The starting design is an antibody Fv that has no settled way of sitting on its target, a PRC-barrel domain-containing protein from Eubacteriales. Every structure and binding effect described here is computed, not measured.

The target, possibly one domain of the full protein: MRIGDMKHKEVINTIDGSRLGYVCDVEIDWTTGRVKTLIIPGPSKMMGLFGRELEYVVPWSNIKKVGEDIILVELATEEFLQEAKF

The starting design: VH: QVQLQQSGPRLVRPSQTLSLTCAISGDSVGSRITFWSWIRQSPSRGLEWLGRTFYVEEWDNDYAVSVKSRITVNPDTSRNQFTLQLNSVTPEDTALYYCARQEGGPEIFKPAYFDYWGQGTLVTVSS VL: QSALTQPASVSGSPGQSITISCTGTSSDVGRLTNVNWYQQHPDKAPKVLLYEASKRPSGVSSRFSGSKSGNTASLTISGLQAEDQADYHCSSSASDSYLVFGGGTKLTVL

The two are predicted to dock like this:
Amino acid sequence: MRIGDMKHKEVINTIDGSRLGYVCDVEIDWTTGRVKTLIIPGPSKMMGLFGRELEYVVPWSNIKKVGEDIILVELATEEFLQEAKF
Amino acid sequence: QVQLQQSGPRLVRPSQTLSLTCAISGDSVGSRITFWSWIRQSPSRGLEWLGRTFYVEEWDNDYAVSVKSRITVNPDTSRNQFTLQLNSVTPEDTALYYCARQEGGPEIFKPAYFDYWGQGTLVTVSS
Amino acid sequence: QSALTQPASVSGSPGQSITISCTGTSSDVGRLTNVNWYQQHPDKAPKVLLYEASKRPSGVSSRFSGSKSGNTASLTISGLQAEDQADYHCSSSASDSYLVFGGGTKLTVL
């Protein structure tokens, strides 16, 4: 599976059934060459017109299943929701 | 309107299998990202979630740790229902059993809640 | 698995406000924003009152409100009415059981 194929898969949190959206980026551990996290755009952090975006940072260990068109994850806490770095 | 109608025996002997059925109208058991759960209630333990079945690309299940070795929840798309099987029952499994729907929301931070429940089936495990 | 602790009973007079607590670990309640509250009248299935600790589904009276602070969630019922006499259950997501309920609270309207 290519990393580009992940961008076409919908991420679904099986803890609560929420649809998180699509993978927009991945973090790679350059030392090992392994995928560390999947990045999914989060809801807008409302700060008027200039609110900073949020994103889900999903560790590889929280992936339950990778299907053809979906990725199932288990995110039990809000600690996986972080402010976007850019 | 969604309705859940339960059926099954009300008396089960120890060591036998408890089997219940939840028939669905107004929705499909195969609805994508909809969770079909069994929950039981007893005076000593209160409400206890047992497990669920759901469909996304294929059928999948999640079971509570306390019953994982004894439980099976199966969908039946041809009859639009889902079932509970709980093996090797003891008197501690005596409870009021509910089926319930938990619809996955489109919003990222909206946890689903149980919006439709069956009428409840009191199952007594006794010799 | 983590237990959610509720008082066994609470009581109040018509027109008063009462609060029911639900206490757990930070991983079960204080870190998860998916605390739900259910109302259950005798011989009936539970009915959702609040989700995500404080949000009301359509059709639920604004007399029901909720909050969360630390590892404790609270359900507040204002303007207490006779029909509020029921059992109240909290729930939270838990990673090892997917869902956990509190022990329930019996509300008596005096």

Residues are numbered sequentially along each chain, not by an antibody scheme.

## Candidate 1: two aliphatic side chains

Once heavy-chain R52L+F109I is made, the predicted interaction with the target is undermined. CDR-H2 gives up a positive charge and CDR-H3 an aromatic ring. Neither design has a reliable pose, so contacts cannot explain the loss.

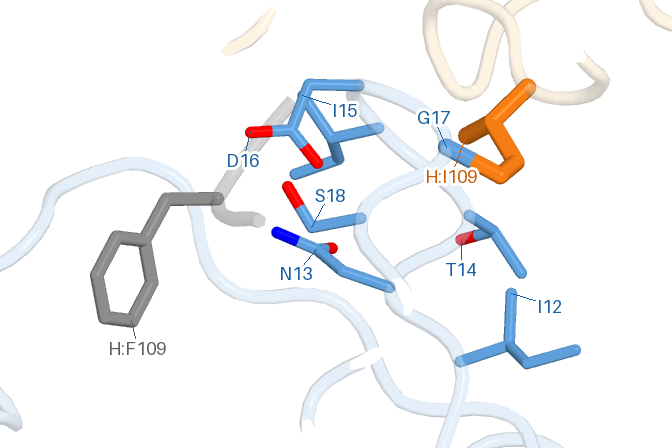
Heavy-chain F109I, with the old binder laid onto the new pose, shows the old side chain in gray, the new one in orange and target Ile12 through Ser18 in blue. Each close-up shows one of several predicted models, with close polar atoms joined by dashes; only those that persist from model to model count as bonds in the text.

## Candidate 2: glycine in CDR-H2

Heavy-chain F54G is predicted to make the antibody bind worse. Glycine removes a large nonpolar surface and frees the backbone, but without a dependable pose the cause stays open.

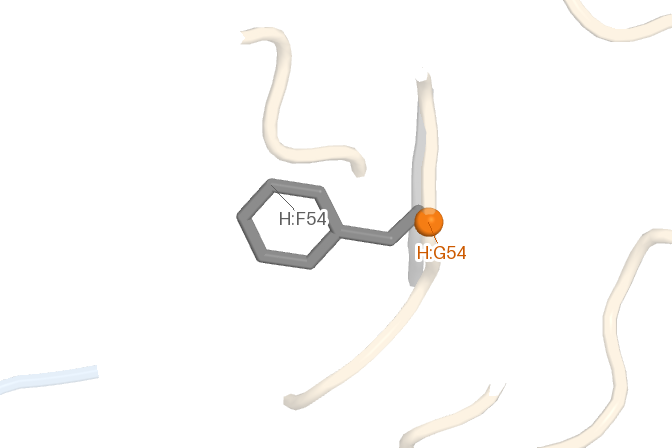
Heavy-chain F54G, with the old binder laid onto the new pose and no target residue near enough to draw.

## Candidate 3: a charge and a hydroxyl

With heavy-chain R32D+F109Y, the modelled hold on the target loosens. The pair reverses a charge in CDR-H1 and adds a hydroxyl to a CDR-H3 ring. Placement remains uncertain, and neither substitution can be singled out.

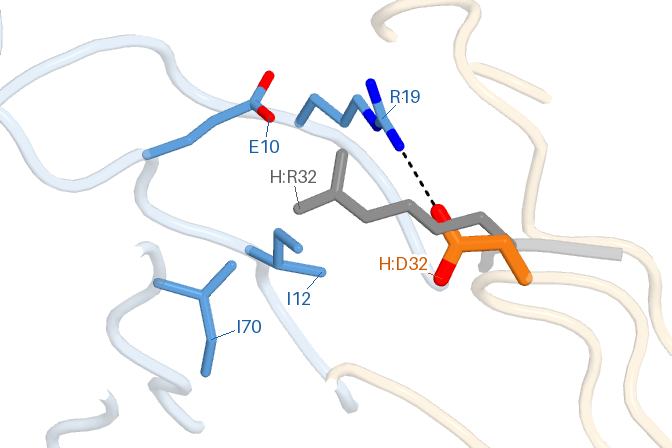
Heavy-chain R32D with target Glu10, Ile12, Arg19 and Ile70.

## Candidate 4: aromatics on both chains

The call for heavy-chain F35Y + light-chain L32F is that predicted binding is down. Both side chains grow, in CDR-H1 and CDR-L1 respectively, but there are no trustworthy contacts to interpret. The starting sequence remains the working design.

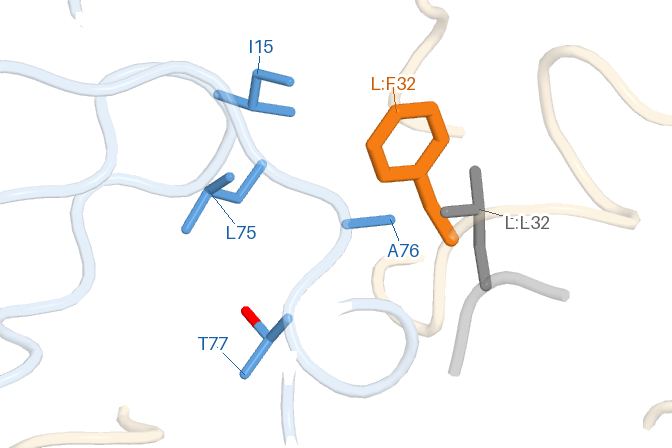
Light-chain L32F with target Ile15, Leu75, Ala76 and Thr77.

## Candidate 5: proline in CDR-L3

If light-chain S93P is made, binding is expected to be better. A credible pose now emerges, with the proline resting against target Ile15. Its nonpolar ring suits isoleucine better than a serine hydroxyl would, and its restricted backbone may steady the loop. This becomes the working design.

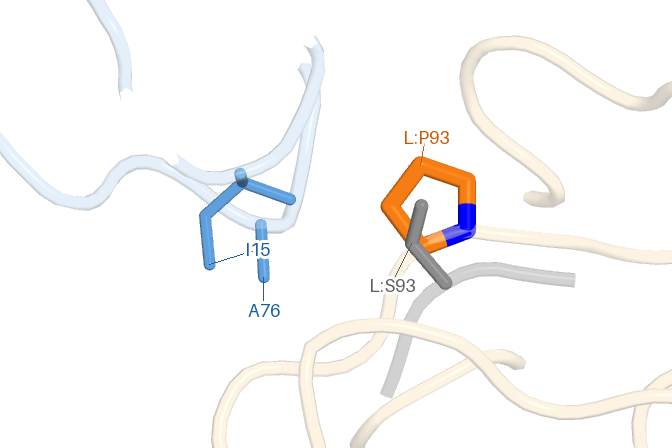
Light-chain S93P with target Ile15 and Ala76.

## Candidate 6: alanine in CDR-H2

The heavy-chain D60A variant loses predicted affinity. In the working design, this aspartate forms a salt bridge with target Lys65. Alanine cannot pair with that charge, which may be why the pose becomes uncertain. The aspartate stays.

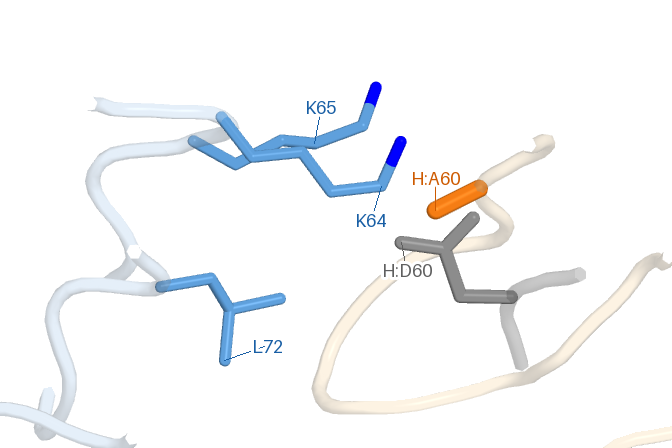
Heavy-chain D60A with target Lys64, Lys65 and Leu72.

## Candidate 7: histidine in CDR-H1

Once heavy-chain F35H is made, the modelled interaction is severely undermined. The phenylalanine lies against target Gly17, whose lack of a side chain lets a ring approach the backbone. With the smaller, more polar histidine, no reliable pose survives, suggesting that this spot needs a nonpolar face. Phenylalanine is kept.

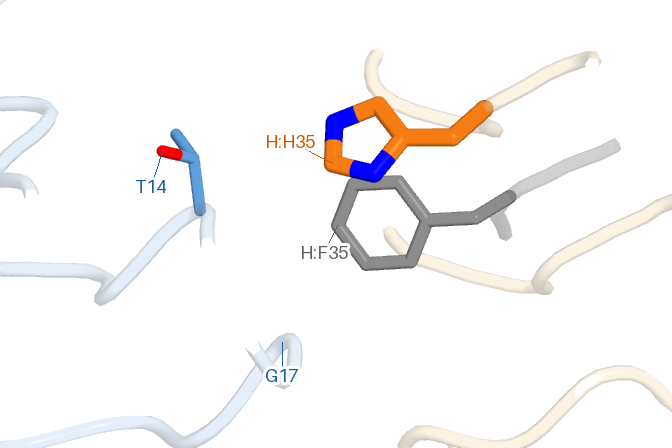
Heavy-chain F35H with target Thr14 and Gly17.

## Candidate 8: smaller residues in CDR-H3

Heavy-chain F109G+K110S is predicted to make the antibody bind better. Neither original residue has a lasting contact with the target. Now the glycine makes a main-chain hydrogen bond with the backbone of target Arg19, while the serine grazes target Gly17 and Ser18.

Nearby, heavy-chain Ala112 trades its packing against target Asp16 for a hydrogen bond between their backbones. Heavy-chain Pro111 settles against that aspartate, and heavy-chain Val56 meets target Ile12. Shedding bulk plausibly lets the loop's backbone come closer, though the credit belongs to the pair. Both substitutions carry forward.

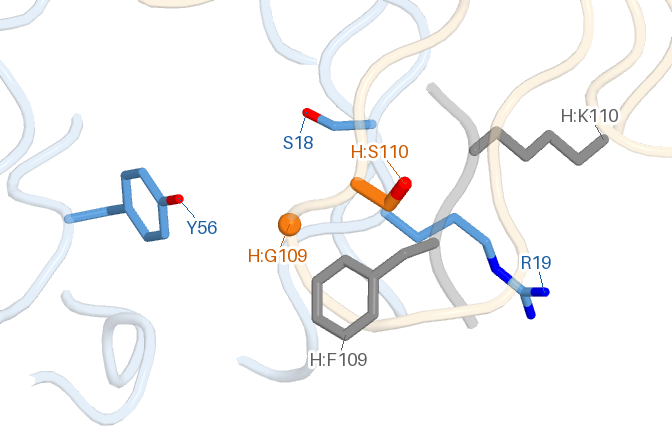
Heavy-chain F109G+K110S with target Ser18, Arg19 and Tyr56, the old binder laid onto the new pose.

## Candidate 9: isoleucine in CDR-H1

With heavy-chain V29I, the computed hold on the target is essentially unchanged. Neither side chain consistently reaches the target, so the extra carbon seems to have little to offer. The working design keeps valine.

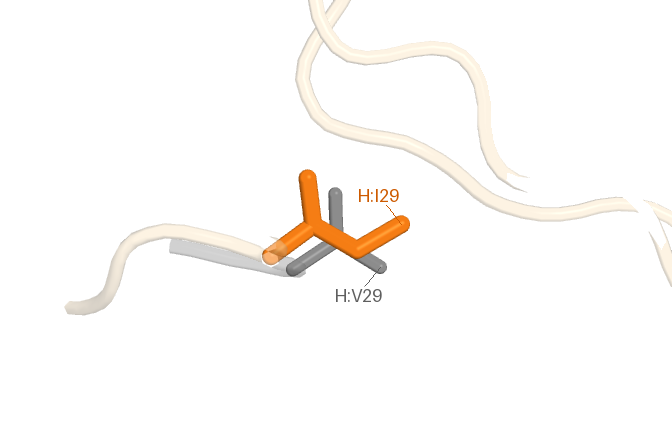
Heavy-chain V29I, with no target residue near enough to draw.

## Candidate 10: asparagine in CDR-L1

For light-chain R31N, predicted binding is about flat. Arginine leans on target Thr77 and forms a salt bridge with target Glu79, and asparagine does neither.

Elsewhere, heavy-chain Phe35 and Ile108 pick up target Thr14 and Leu20 respectively, and light-chain Asn34 hydrogen-bonds to target Asp16, while heavy-chain Val56 leaves target Ile12. These shifts may cancel out, or the salt bridge may be worth little. The substitution is not adopted.

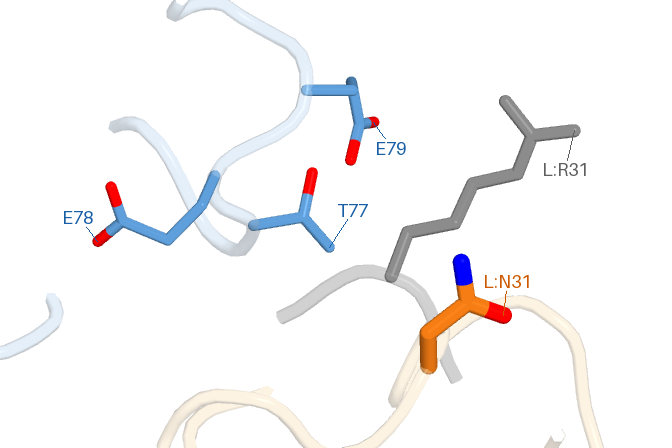
Light-chain R31N with target Thr77, Glu78 and Glu79.

## Candidate 11: acid to amide

If heavy-chain E57Q is made, binding is expected to be poorer. The glutamate nestles along the target from Gly67 to Ile70, hydrogen-bonding to the backbone of Glu68, Asp69 and Ile70.

Removing a negative charge so close to target Asp69 might look helpful, yet glutamine leaves the pose unresolved. A carboxylate is an excellent acceptor for backbone NH groups, and that probably outweighs the repulsion. Glutamate stays.

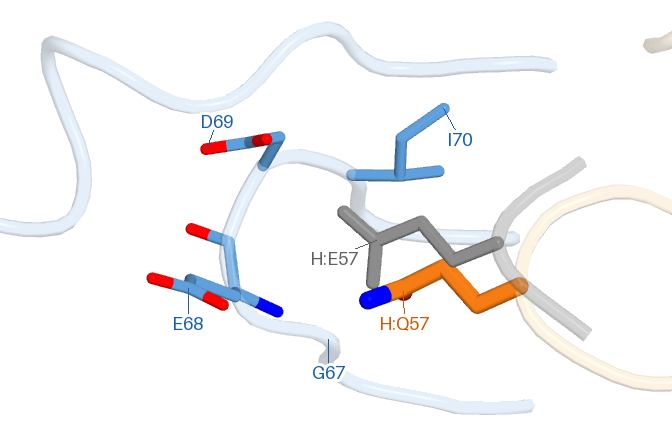
Heavy-chain E57Q with target Gly67, Glu68, Asp69 and Ile70.

## Candidate 12: a shorter polar side chain

The light-chain N34S variant roughly keeps its predicted affinity. Asparagine only brushes target Asp16, so little seems lost when serine falls out of contact. Packing shifts elsewhere, including a new contact between heavy-chain Glu58 and target Lys65, bring no clear net benefit. The working design is unchanged.

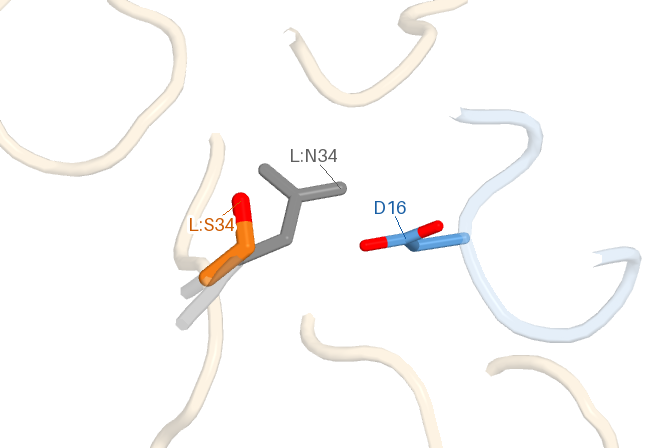
Light-chain N34S with target Asp16.

## Candidate 13: both CDR3 loops

Once heavy-chain P106A + light-chain Y98L is made, the computed interaction is weakened. The tyrosine sits against target Ile15 and hydrogen-bonds to target Glu74, and leucine keeps neither contact. Heavy-chain position 106 has no stable contact before or after.

Losing the ring and its hydroxyl is the visible explanation, but removing proline could also alter the shape of CDR-H3. Both substitutions are dropped.

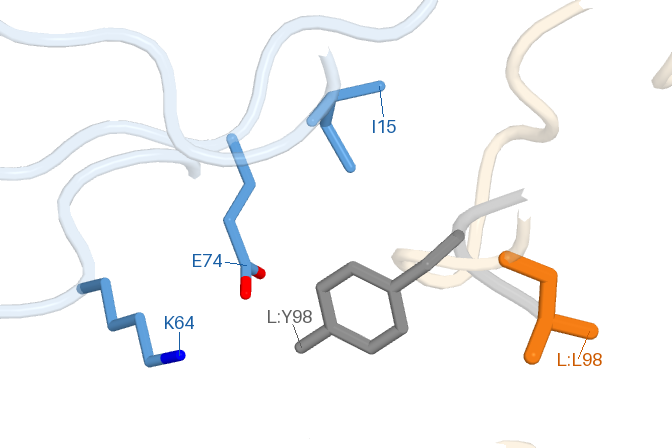
Light-chain Y98L with target Ile15, Lys64 and Glu74.

## Candidate 14: arginine out, arginine in

Heavy-chain R32Y + light-chain S95R is predicted to make the antibody bind better. The old heavy-chain arginine forms a salt bridge with target Glu10 but also sits near the positive target Arg19. Tyrosine hydrogen-bonds to the same glutamate and lies against Arg19, plausibly replacing repulsion with packing.

On the light chain, the new arginine rests on target Ala76, which serine only skims. Light-chain Pro93 gains contact with target Asp16, while packing is lost between light-chain Tyr98 and target Glu74 and between heavy-chain Val56 and target Ile12. Both substitutions join the working design, their separate contributions unknown.

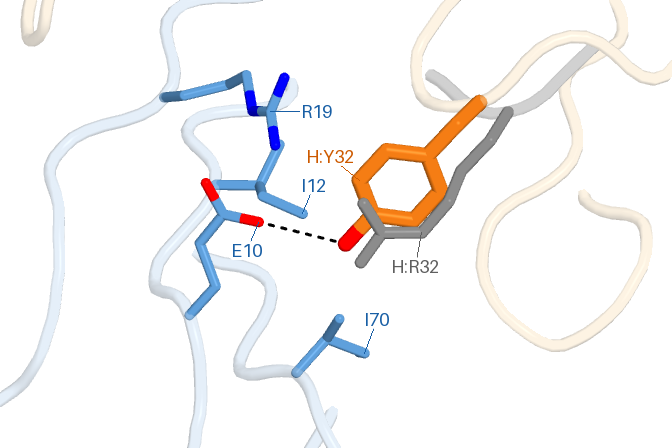
Heavy-chain R32Y with target Glu10, Ile12, Arg19 and Ile70.

## Candidate 15: an amide and a ring

With heavy-chain V56N + light-chain R95Y, the modelled hold loosens sharply. Valine touches target Ile70, whereas asparagine meets target Leu72. The new tyrosine keeps the contact with target Ala76 and adds a hydrogen bond to its backbone, and heavy-chain Tyr32 reaches target Ile70.

However, heavy-chain Glu57 loses its contact with target Gly67 and its hydrogen bond to the Ile70 backbone, and light-chain Pro93 leaves target Asp16. A polar residue in a nonpolar patch may unsettle the neighboring glutamate, although either substitution could be responsible. Neither is kept.

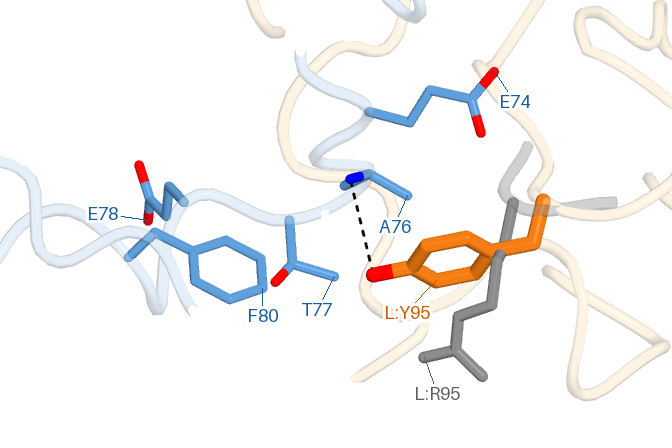
Light-chain R95Y with target Glu74, Ala76, Thr77, Glu78 and Phe80.

## Candidate 16: phenylalanine in CDR-H3

The call for heavy-chain Q102F is that predicted binding is up. Glutamine makes no persistent contact, while phenylalanine reaches target Asp16. Heavy-chain Phe35 also gains target Thr14, though light-chain Pro93 loses touch with Asp16. The ring probably fills space beside this target loop, and it enters the working design.

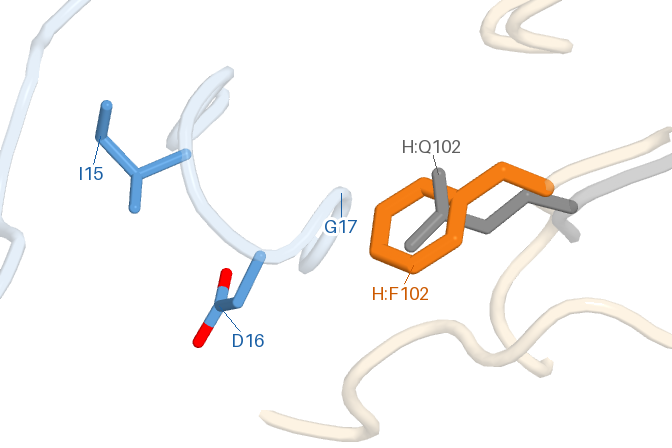
Heavy-chain Q102F with target Ile15, Asp16 and Gly17.

## Candidate 17: serine in CDR-L1

If light-chain R31S is made, binding is expected to be comparable. By now the arginine only grazes target Thr77, and serine has no regular contact. Together with the asparagine result, this suggests that the position contributes little. Arginine stays.

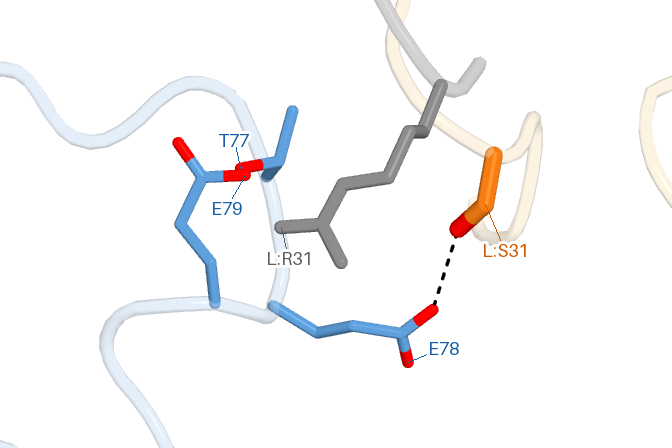
Light-chain R31S with target Thr77, Glu78 and Glu79.

## The resulting design

Candidate 16 is the best overall, carrying heavy-chain R32Y+Q102F+F109G+K110S and light-chain S93P+S95R. It is predicted to bind far better than the starting design, with moderate confidence in the modelled interface.

Its sequence: VH: QVQLQQSGPRLVRPSQTLSLTCAISGDSVGSYITFWSWIRQSPSRGLEWLGRTFYVEEWDNDYAVSVKSRITVNPDTSRNQFTLQLNSVTPEDTALYYCARFEGGPEIGSPAYFDYWGQGTLVTVSS VL: QSALTQPASVSGSPGQSITISCTGTSSDVGRLTNVNWYQQHPDKAPKVLLYEASKRPSGVSSRFSGSKSGNTASLTISGLQAEDQADYHCSSPARDSYLVFGGGTKLTVL

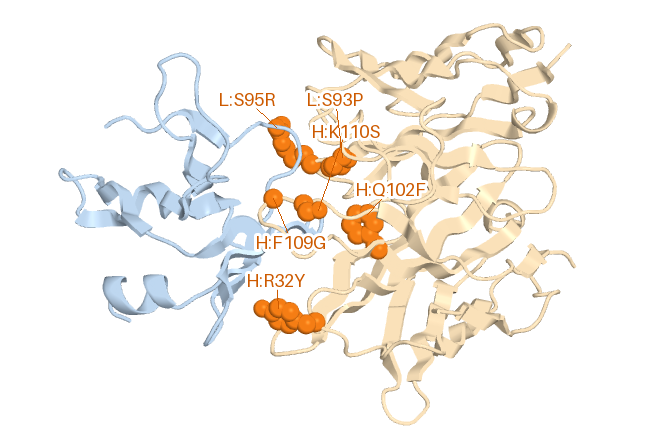
The whole final complex, with the target pale blue, the binder pale orange and side chains that differ from the start as orange spheres.

## What this target wants

Around the target's Thr14 to Gly17, the predictions favor rings: phenylalanine at heavy-chain 35 and 102, proline at light-chain 93 and probably tyrosine at light-chain 98. On the evidence of paired substitutions, they also favor small residues at heavy-chain 109 and 110, where CDR-H3 meets the target's backbone, and a neutral tyrosine at heavy-chain 32 beside target Glu10 and Arg19. Light-chain Arg95 arrives with that tyrosine but is not among the final contacts.

In CDR-H2, the predictions favor acids, with heavy-chain Glu57 gripping the target backbone from Glu68 to Ile70 and heavy-chain Asp60 pairing with target Lys65. Heavy-chain Phe54 and Val56 supply nonpolar contacts with target Thr14 and Ile70.

The substitutions tried at heavy-chain 29 and light-chain 31 and 34 make little predicted difference. The changes to avoid, by these predictions, are neutralizing heavy-chain Glu57 or Asp60, stripping the ring from heavy-chain Phe54, combining heavy-chain V56N with light-chain R95Y, and making heavy-chain Phe35 more polar.